# Reshaping a minibinder for ectoine synthase

We started with a helical minibinder of 92 residues, set against bacterial ectoine synthase.

Target: MEAFTIFQQIDNGAVHYKDHSDSLPGIKWMKHPSFHGIHLKHMIRGKDTGHIFSSHLVKIGPGCCLEMHCHENHLELHEVIEGDGFCQLIENRFDYRPGKMAVIPEKESHLVQAGGNGLILLAKFFPAML

Starting binder: SAVEEYIRETLAATRAVEAMILEAERRGTYEALREMREKLRALAAQFPPGSPNRNFVEALIETIEEGLAKGPGATPAEIVDELKLVYISPNV

Modelled complex:
Amino acid sequence: MEAFTIFQQIDNGAVHYKDHSDSLPGIKWMKHPSFHGIHLKHMIRGKDTGHIFSSHLVKIGPGCCLEMHCHENHLELHEVIEGDGFCQLIENRFDYRPGKMAVIPEKESHLVQAGGNGLILLAKFFPAML
Amino acid sequence: SAVEEYIRETLAATRAVEAMILEAERRGTYEALREMREKLRALAAQFPPGSPNRNFVEALIETIEEGLAKGPGATPAEIVDELKLVYISPNV
Repeated sequence: MEAFTIFQQIDNGAVHYKDHSDSLPGIKWMKHPSFHGIHLKHMIRGKDTGHIFSSHLVKIGPGCCLEMHCHENHLELHEVIEGDGFCQLIENRFDYRPGKMAVIPEKESHLVQAGGNGLILLAKFFPAML
Repeated sequence: SAVEEYIRETLAATRAVEAMILEAERRGTYEALREMREKLRALAAQFPPGSPNRNFVEALIETIEEGLAKGPGATPAEIVDELKLVYISPNV
């Protein structure tokens, strides 16, 4: 029996709420409109949590970069699931590999560079993205 | 710097788009969406073709155009929901 990767277990799973569940295979992957090779699945949205937080799968293709940006009013948590790369802040750099976690304060400019194996991470926002 | 300017411009565009989406949601009409499309066209014109901010705003325009083209096949609320997904994507 072949073991599924953590990414496959998430992407093929569901989000369970008190009164219903959302099947994640039924949620489409969105192409990032600005940066090449980046796709997102918006798994948990503000409407699902009273806008307390949101949670998104982020898939960055090999060598692709989620270029420098910041979030004016959101604390961000990265949880690396698969691949390799790094997160570059203004003065700090965090190497990314499965199991790495990083907290990005509001207004902190950062980019995420995927290495040769690409990167898959969870991005959570507090409060939720719209 | 160029990066600082880009971030400033991106944050301004993000605020404007968020306000437009919430207003379209509040009104809940096809007319509100057509008005939003015109505002987005004006916003897009402020950015060079092919730039990240231009591509972001154009994706929103395309979303409205595709929704409106479906006529009754896409309600205003459904179009607003798709706009939110497109909005969230570059802001993650």

Helix 4 and the tail made most of the interface. The binder's D81 and E82 formed salt bridges with target R45, K47 and K28, L85 lay against target M30, H42 and R45, and S89 hydrogen-bonded to target H42. The terminal V92 nestled among target L40, H56 and F125, while helices 1 and 3 added further contacts.

All structures and binding effects here were computed, not measured.

## Design 1: P52S, K84I, L85F

These edits were predicted to be deleterious. In helix 3, S52 kept the backbone hydrogen bond to target S34 but lost proline's contact with target F35. In helix 4, I84 still met target L130, and the larger F85 reached additionally to target I27 and K28. That wider reach did not rescue the set.

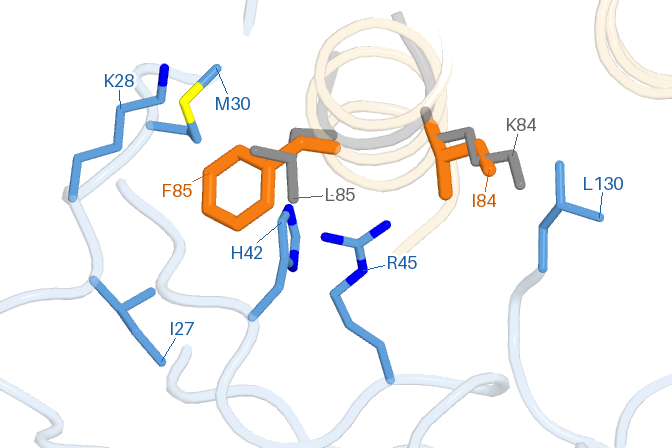
L85F and K84I near target I27, K28, M30, H42, R45 and L130, with old side chains gray, new ones orange and target residues blue. These views use one predicted model apiece and draw its polar contacts as dashes; the text follows the consensus of the predictions, so the two can differ.

## Design 2: Y6L, K84F

Computed binding went down from the starting design. In helix 1, L6 gave up tyrosine's faint contacts with target F35 and M68. F84 stayed against target L130, but the binder's I21 and L22 lost hold of it, perhaps displaced by the ring.

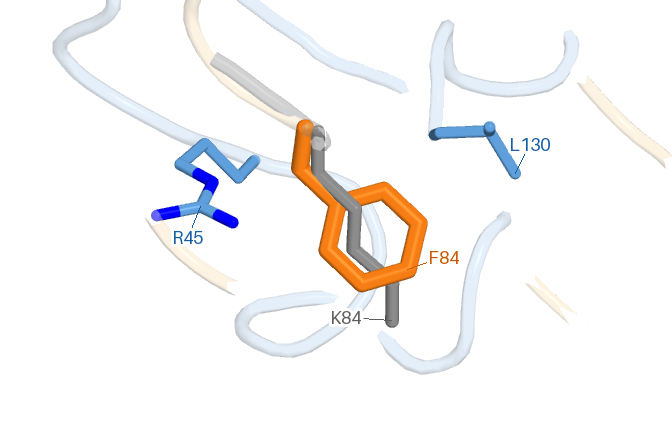
K84F beside target R45 and L130.

## Design 3: E18I, E82D

This pair was predicted to be deleterious. I18, in helix 1, kept the contact with target L130, though binder I21 and L22 lost theirs. D82 no longer paired with target K28, plausibly because aspartate is one carbon shorter than glutamate.

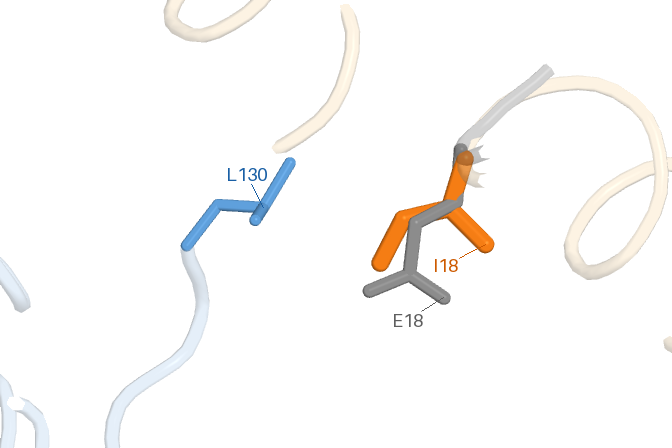
E18I beside target L130.

## Design 4: E18K, N55L

Computed binding went up, and this became the working design. K18 met target L130 as glutamate had. In helix 3, asparagine had only grazed target P33 and S34, whereas L55 settled against S34. That closer fit may have helped, but neither edit was tested alone.

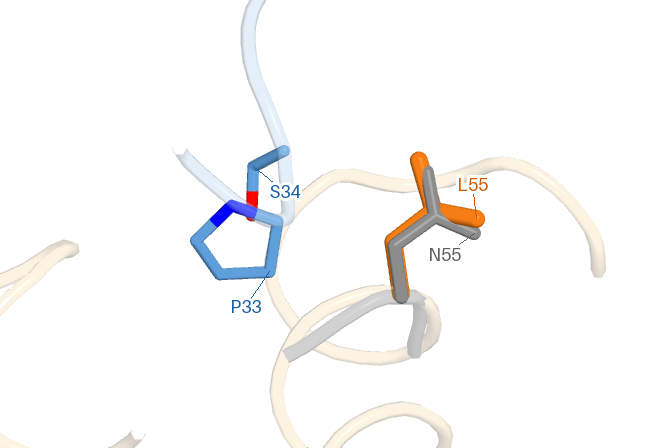
N55L beside target P33 and S34.

## Design 5: Y6V, E82T, Y87R

The prediction was strongly deleterious. The binder adopted a different pose, with helix 4's R87 at target M68 and C70, whereas tyrosine had rested on target L130. V6 made no lasting contact, and uncharged T82 lost the salt bridge to target K28.

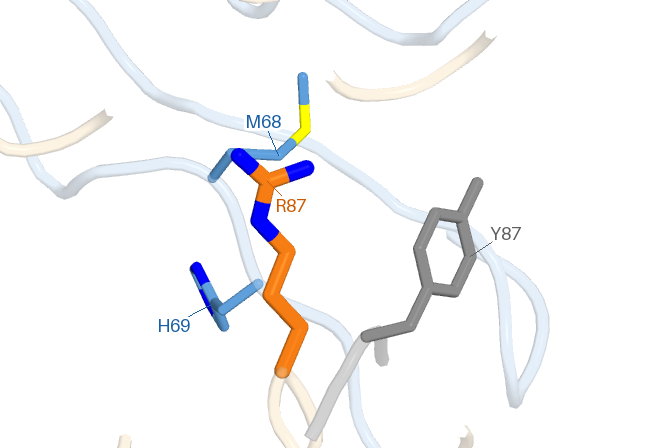
Y87R near target M68 and H69, with the old binder laid onto the new pose.

## Design 6: V3T, L11P, P90F

These edits were predicted to be beneficial and were carried into the working design. At the end of helix 4, proline had touched only target P33. F90 spread across target H32, P33 and S34, and both it and binder S89 gained backbone hydrogen bonds to H32. Replacing proline frees a backbone NH and loosens the local geometry, which may have helped.

In helix 1, T3 sat more firmly on target M68, while P11 gave up most of leucine's contact with target C70 and E72. The binder's D81 also lost its salt bridge to target K47.

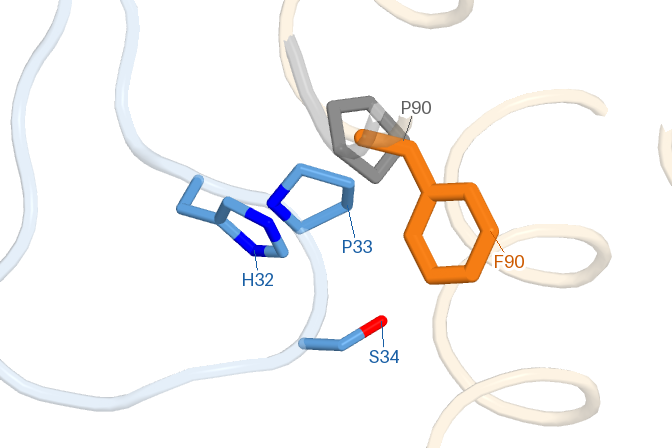
P90F beside target H32, P33 and S34.

## Design 7: E38A, Q46R

The predicted effect was neutral, so the working design stood. Both helix 2 positions lay off the interface before and after. Binder T3 slipped from target M68 at no evident cost.

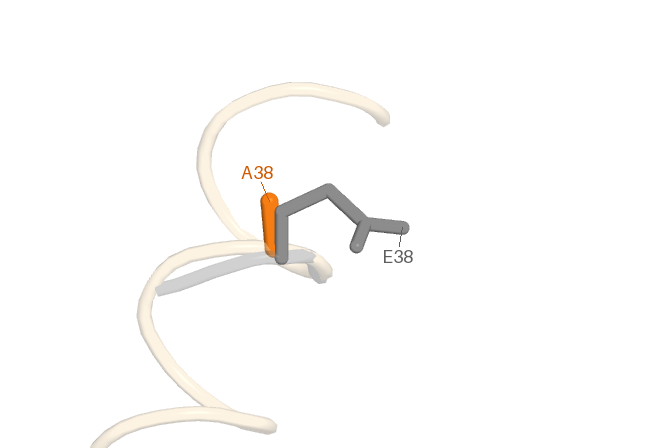
E38A, with no target residue close enough to draw.

## Design 8: D81W, S89T, V92I

Computed binding fell. T89 kept serine's hydrogen bonds and added contact with target M30, while I92 extended to target H42 and H71. W81 lay against target R45 and K47 but could not form aspartate's salt bridge to R45, a loss that may have outweighed the additions.

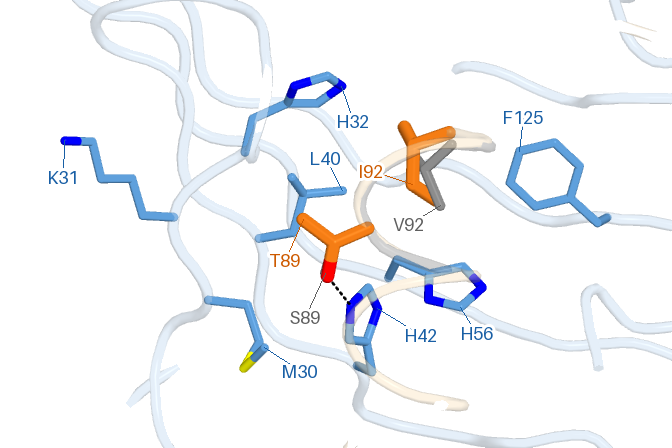
V92I and S89T among target M30, K31, H32, L40, H42, H56 and F125.

## Design 9: E5R, K39Q, E62R

Computed binding held steady. These positions, in helices 1, 2 and 3 respectively, had no stable contact with the target either way, which probably explains why even charge reversals were tolerated.

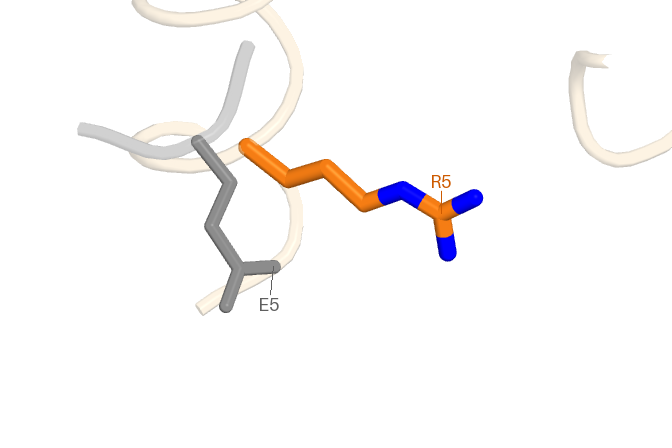
E5R, with no target residue within drawing range.

## Design 10: P11Y, L85M, F90K

Together these were predicted to be neutral, and none was kept. Y11 restored contact with target C70 and E72, and flexible, nonpolar M85 retained leucine's partners. K90 stayed on target P33 and S34 but lost H32. Gains and losses may have cancelled.

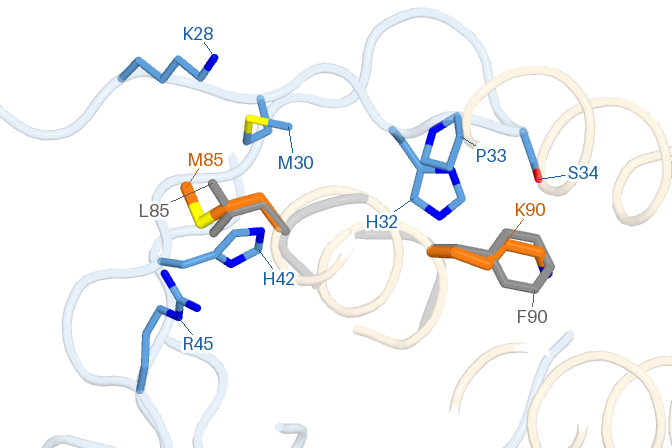
L85M and F90K near target M30, H32, P33, S34, H42 and R45.

## Design 11: Q46R, K70A

Computed binding was essentially unchanged. Neither position 46 in helix 2 nor position 70 in helix 3 engaged the target, with old or new side chains.

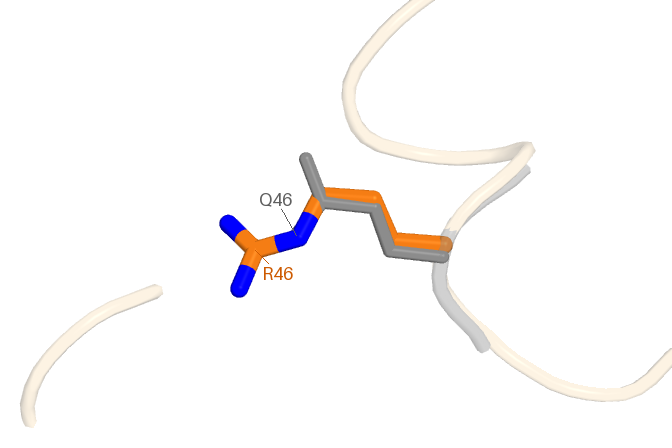
Q46R, with no target residue near enough to show.

## Design 12: Y6R, K18E, S89H

Computed binding dropped sharply. R6 lost tyrosine's contact with target F35, and position 18 still only brushed target L130. H89 kept a hydrogen bond to target H42 and reached target M30, K31, P33 and L40, but lost the backbone bond to target H32. Binder P52 also left target S34 and F35, suggesting that the bulky histidine disturbed the fit along this loop.

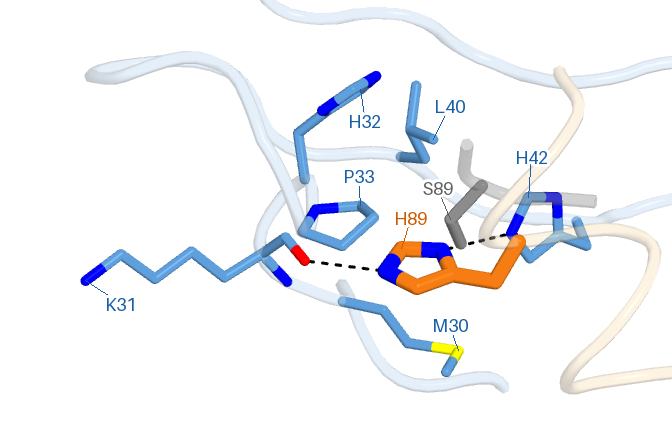
S89H among target M30, K31, H32, P33, L40 and H42.

## Design 13: Y6E, I21L

These helix 1 edits were predicted to be neutral. E6 let go of target F35, and L21 gained a glancing contact with target L130. Binder F90 also lost its hydrogen bond to target H32. Losing the ring at position 6 was therefore unlikely to explain the earlier declines by itself.

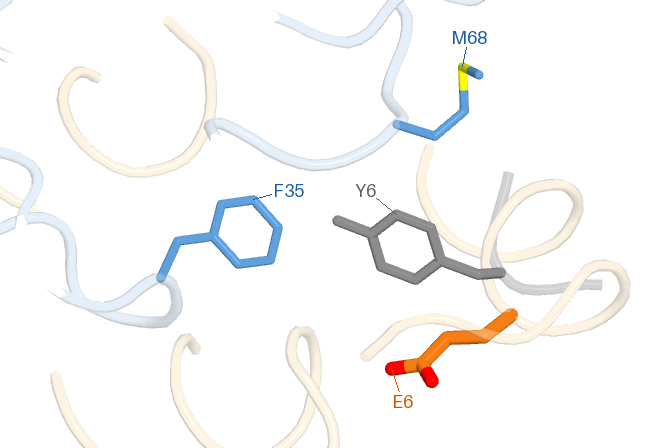
Y6E near target F35 and M68.

## Design 14: T29S, L55K, Y87F

Computed binding stayed about level. Loop position 29 remained off the interface. K55 met target S34 as leucine had, perhaps through its hydrocarbon stem, and F87 stayed on target L130, suggesting that tyrosine's hydroxyl was dispensable.

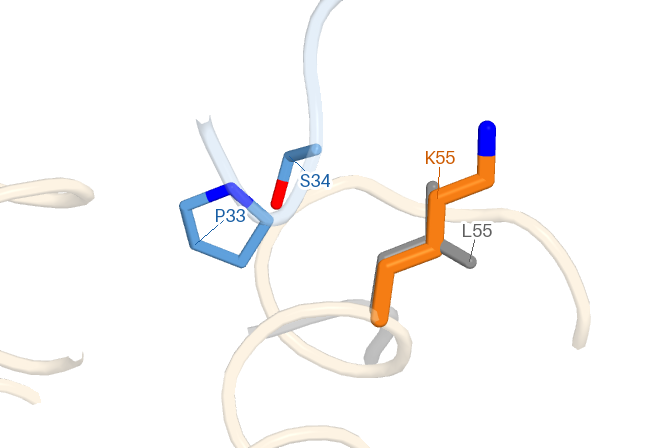
L55K beside target P33 and S34.

## Design 15: T3W, I21Y, D81Y

This set was predicted to be highly deleterious. W3 lost target M68, and Y21 only skimmed target L130. Y81 traded the salt bridge with target R45 for a faint touch, and binder L85 came away from target H42 and R45. An aromatic ring again appeared a poor substitute for the acid.

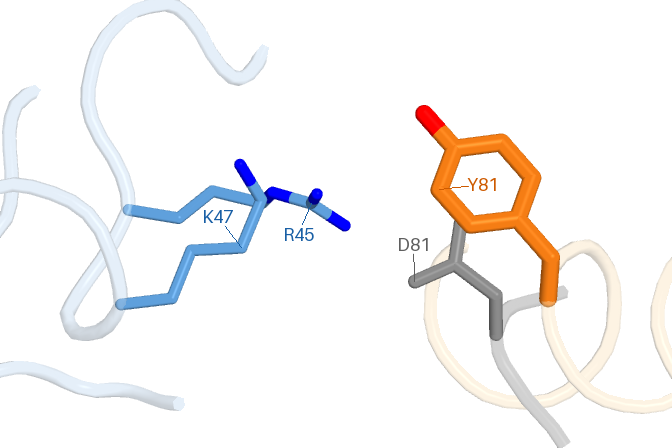
D81Y beside target R45 and K47.

## Design 16: L22M, I88V, S89D

Computed binding went down steeply. M22 in helix 1 and the shorter V88 in helix 4 both lost target L130. D89 still hydrogen-bonded to target H42 but lost the backbone bond to target H32, and binder P52 lost its bond to target S34. A charge beside nonpolar target M30 and P33 may have been costly.

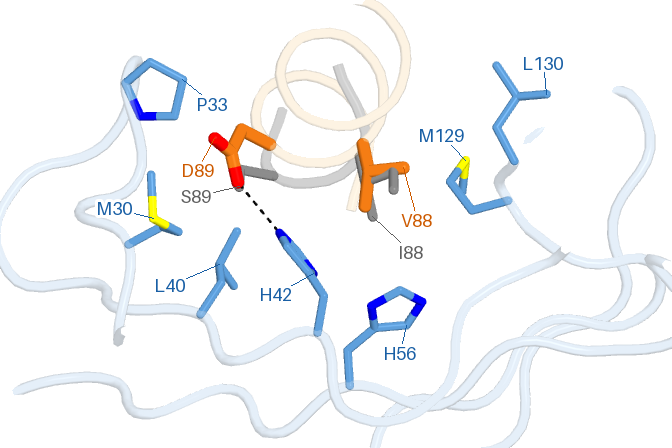
S89D and I88V near target M30, P33, H42, M129 and L130.

## Design 17: Y6W, L55I, L85Q

The edits were predicted to be deleterious. W6 and I55 preserved the contacts with target F35 and S34. Q85 gained a backbone hydrogen bond to target H42 but lost target R45, and its polar amide may have suited target M30 less well than leucine did.

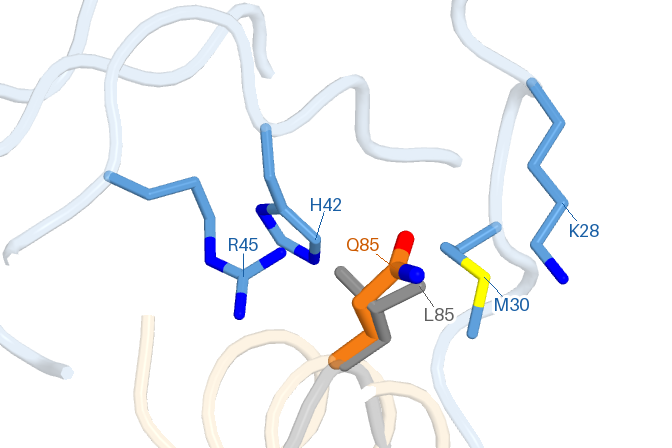
L85Q near target K28, M30, H42 and R45.

## The resulting binder

Design 6 was best overall, with a confidently predicted interface and computed binding far above the start. It carried V3T, L11P, E18K, N55L and P90F.

Final binder: SATEEYIRETPAATRAVKAMILEAERRGTYEALREMREKLRALAAQFPPGSPNRLFVEALIETIEEGLAKGPGATPAEIVDELKLVYISFNV

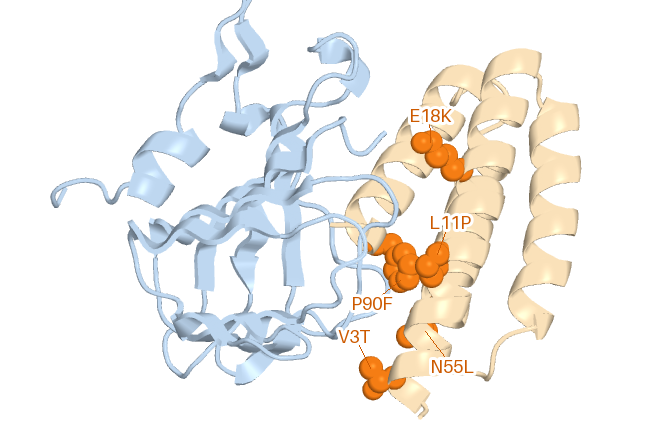
The whole final complex, with the target pale blue, the binder pale orange and side chains changed from the start as orange spheres.

## What this target wants

Because edits came in groups, preferences at single positions remain inferences. The predictions favor an interface carried by helix 4 and the tail: acidic D81 and E82 facing target R45 and K28, leucine or methionine at 85 against target M30 and H42, and a small serine at 89 bonding to target H32 and H42. They favor K84, an aromatic at 87 and I88 around target L130, with V92 among target L40, H56 and F125.

Along the target's H32 to F35 loop, the predictions favor P52, L55 and F90, although neutral designs carried lysine at 55 or 90. Positions off the interface tolerated varied substitutions.

The changes to avoid, on this computed evidence, are aromatics at 81, shorter side chains at 82, large hydrophobics at 84, and bulk or charge at 89. Extra contacts were no guarantee of better predicted binding when a salt bridge or backbone hydrogen bond was lost.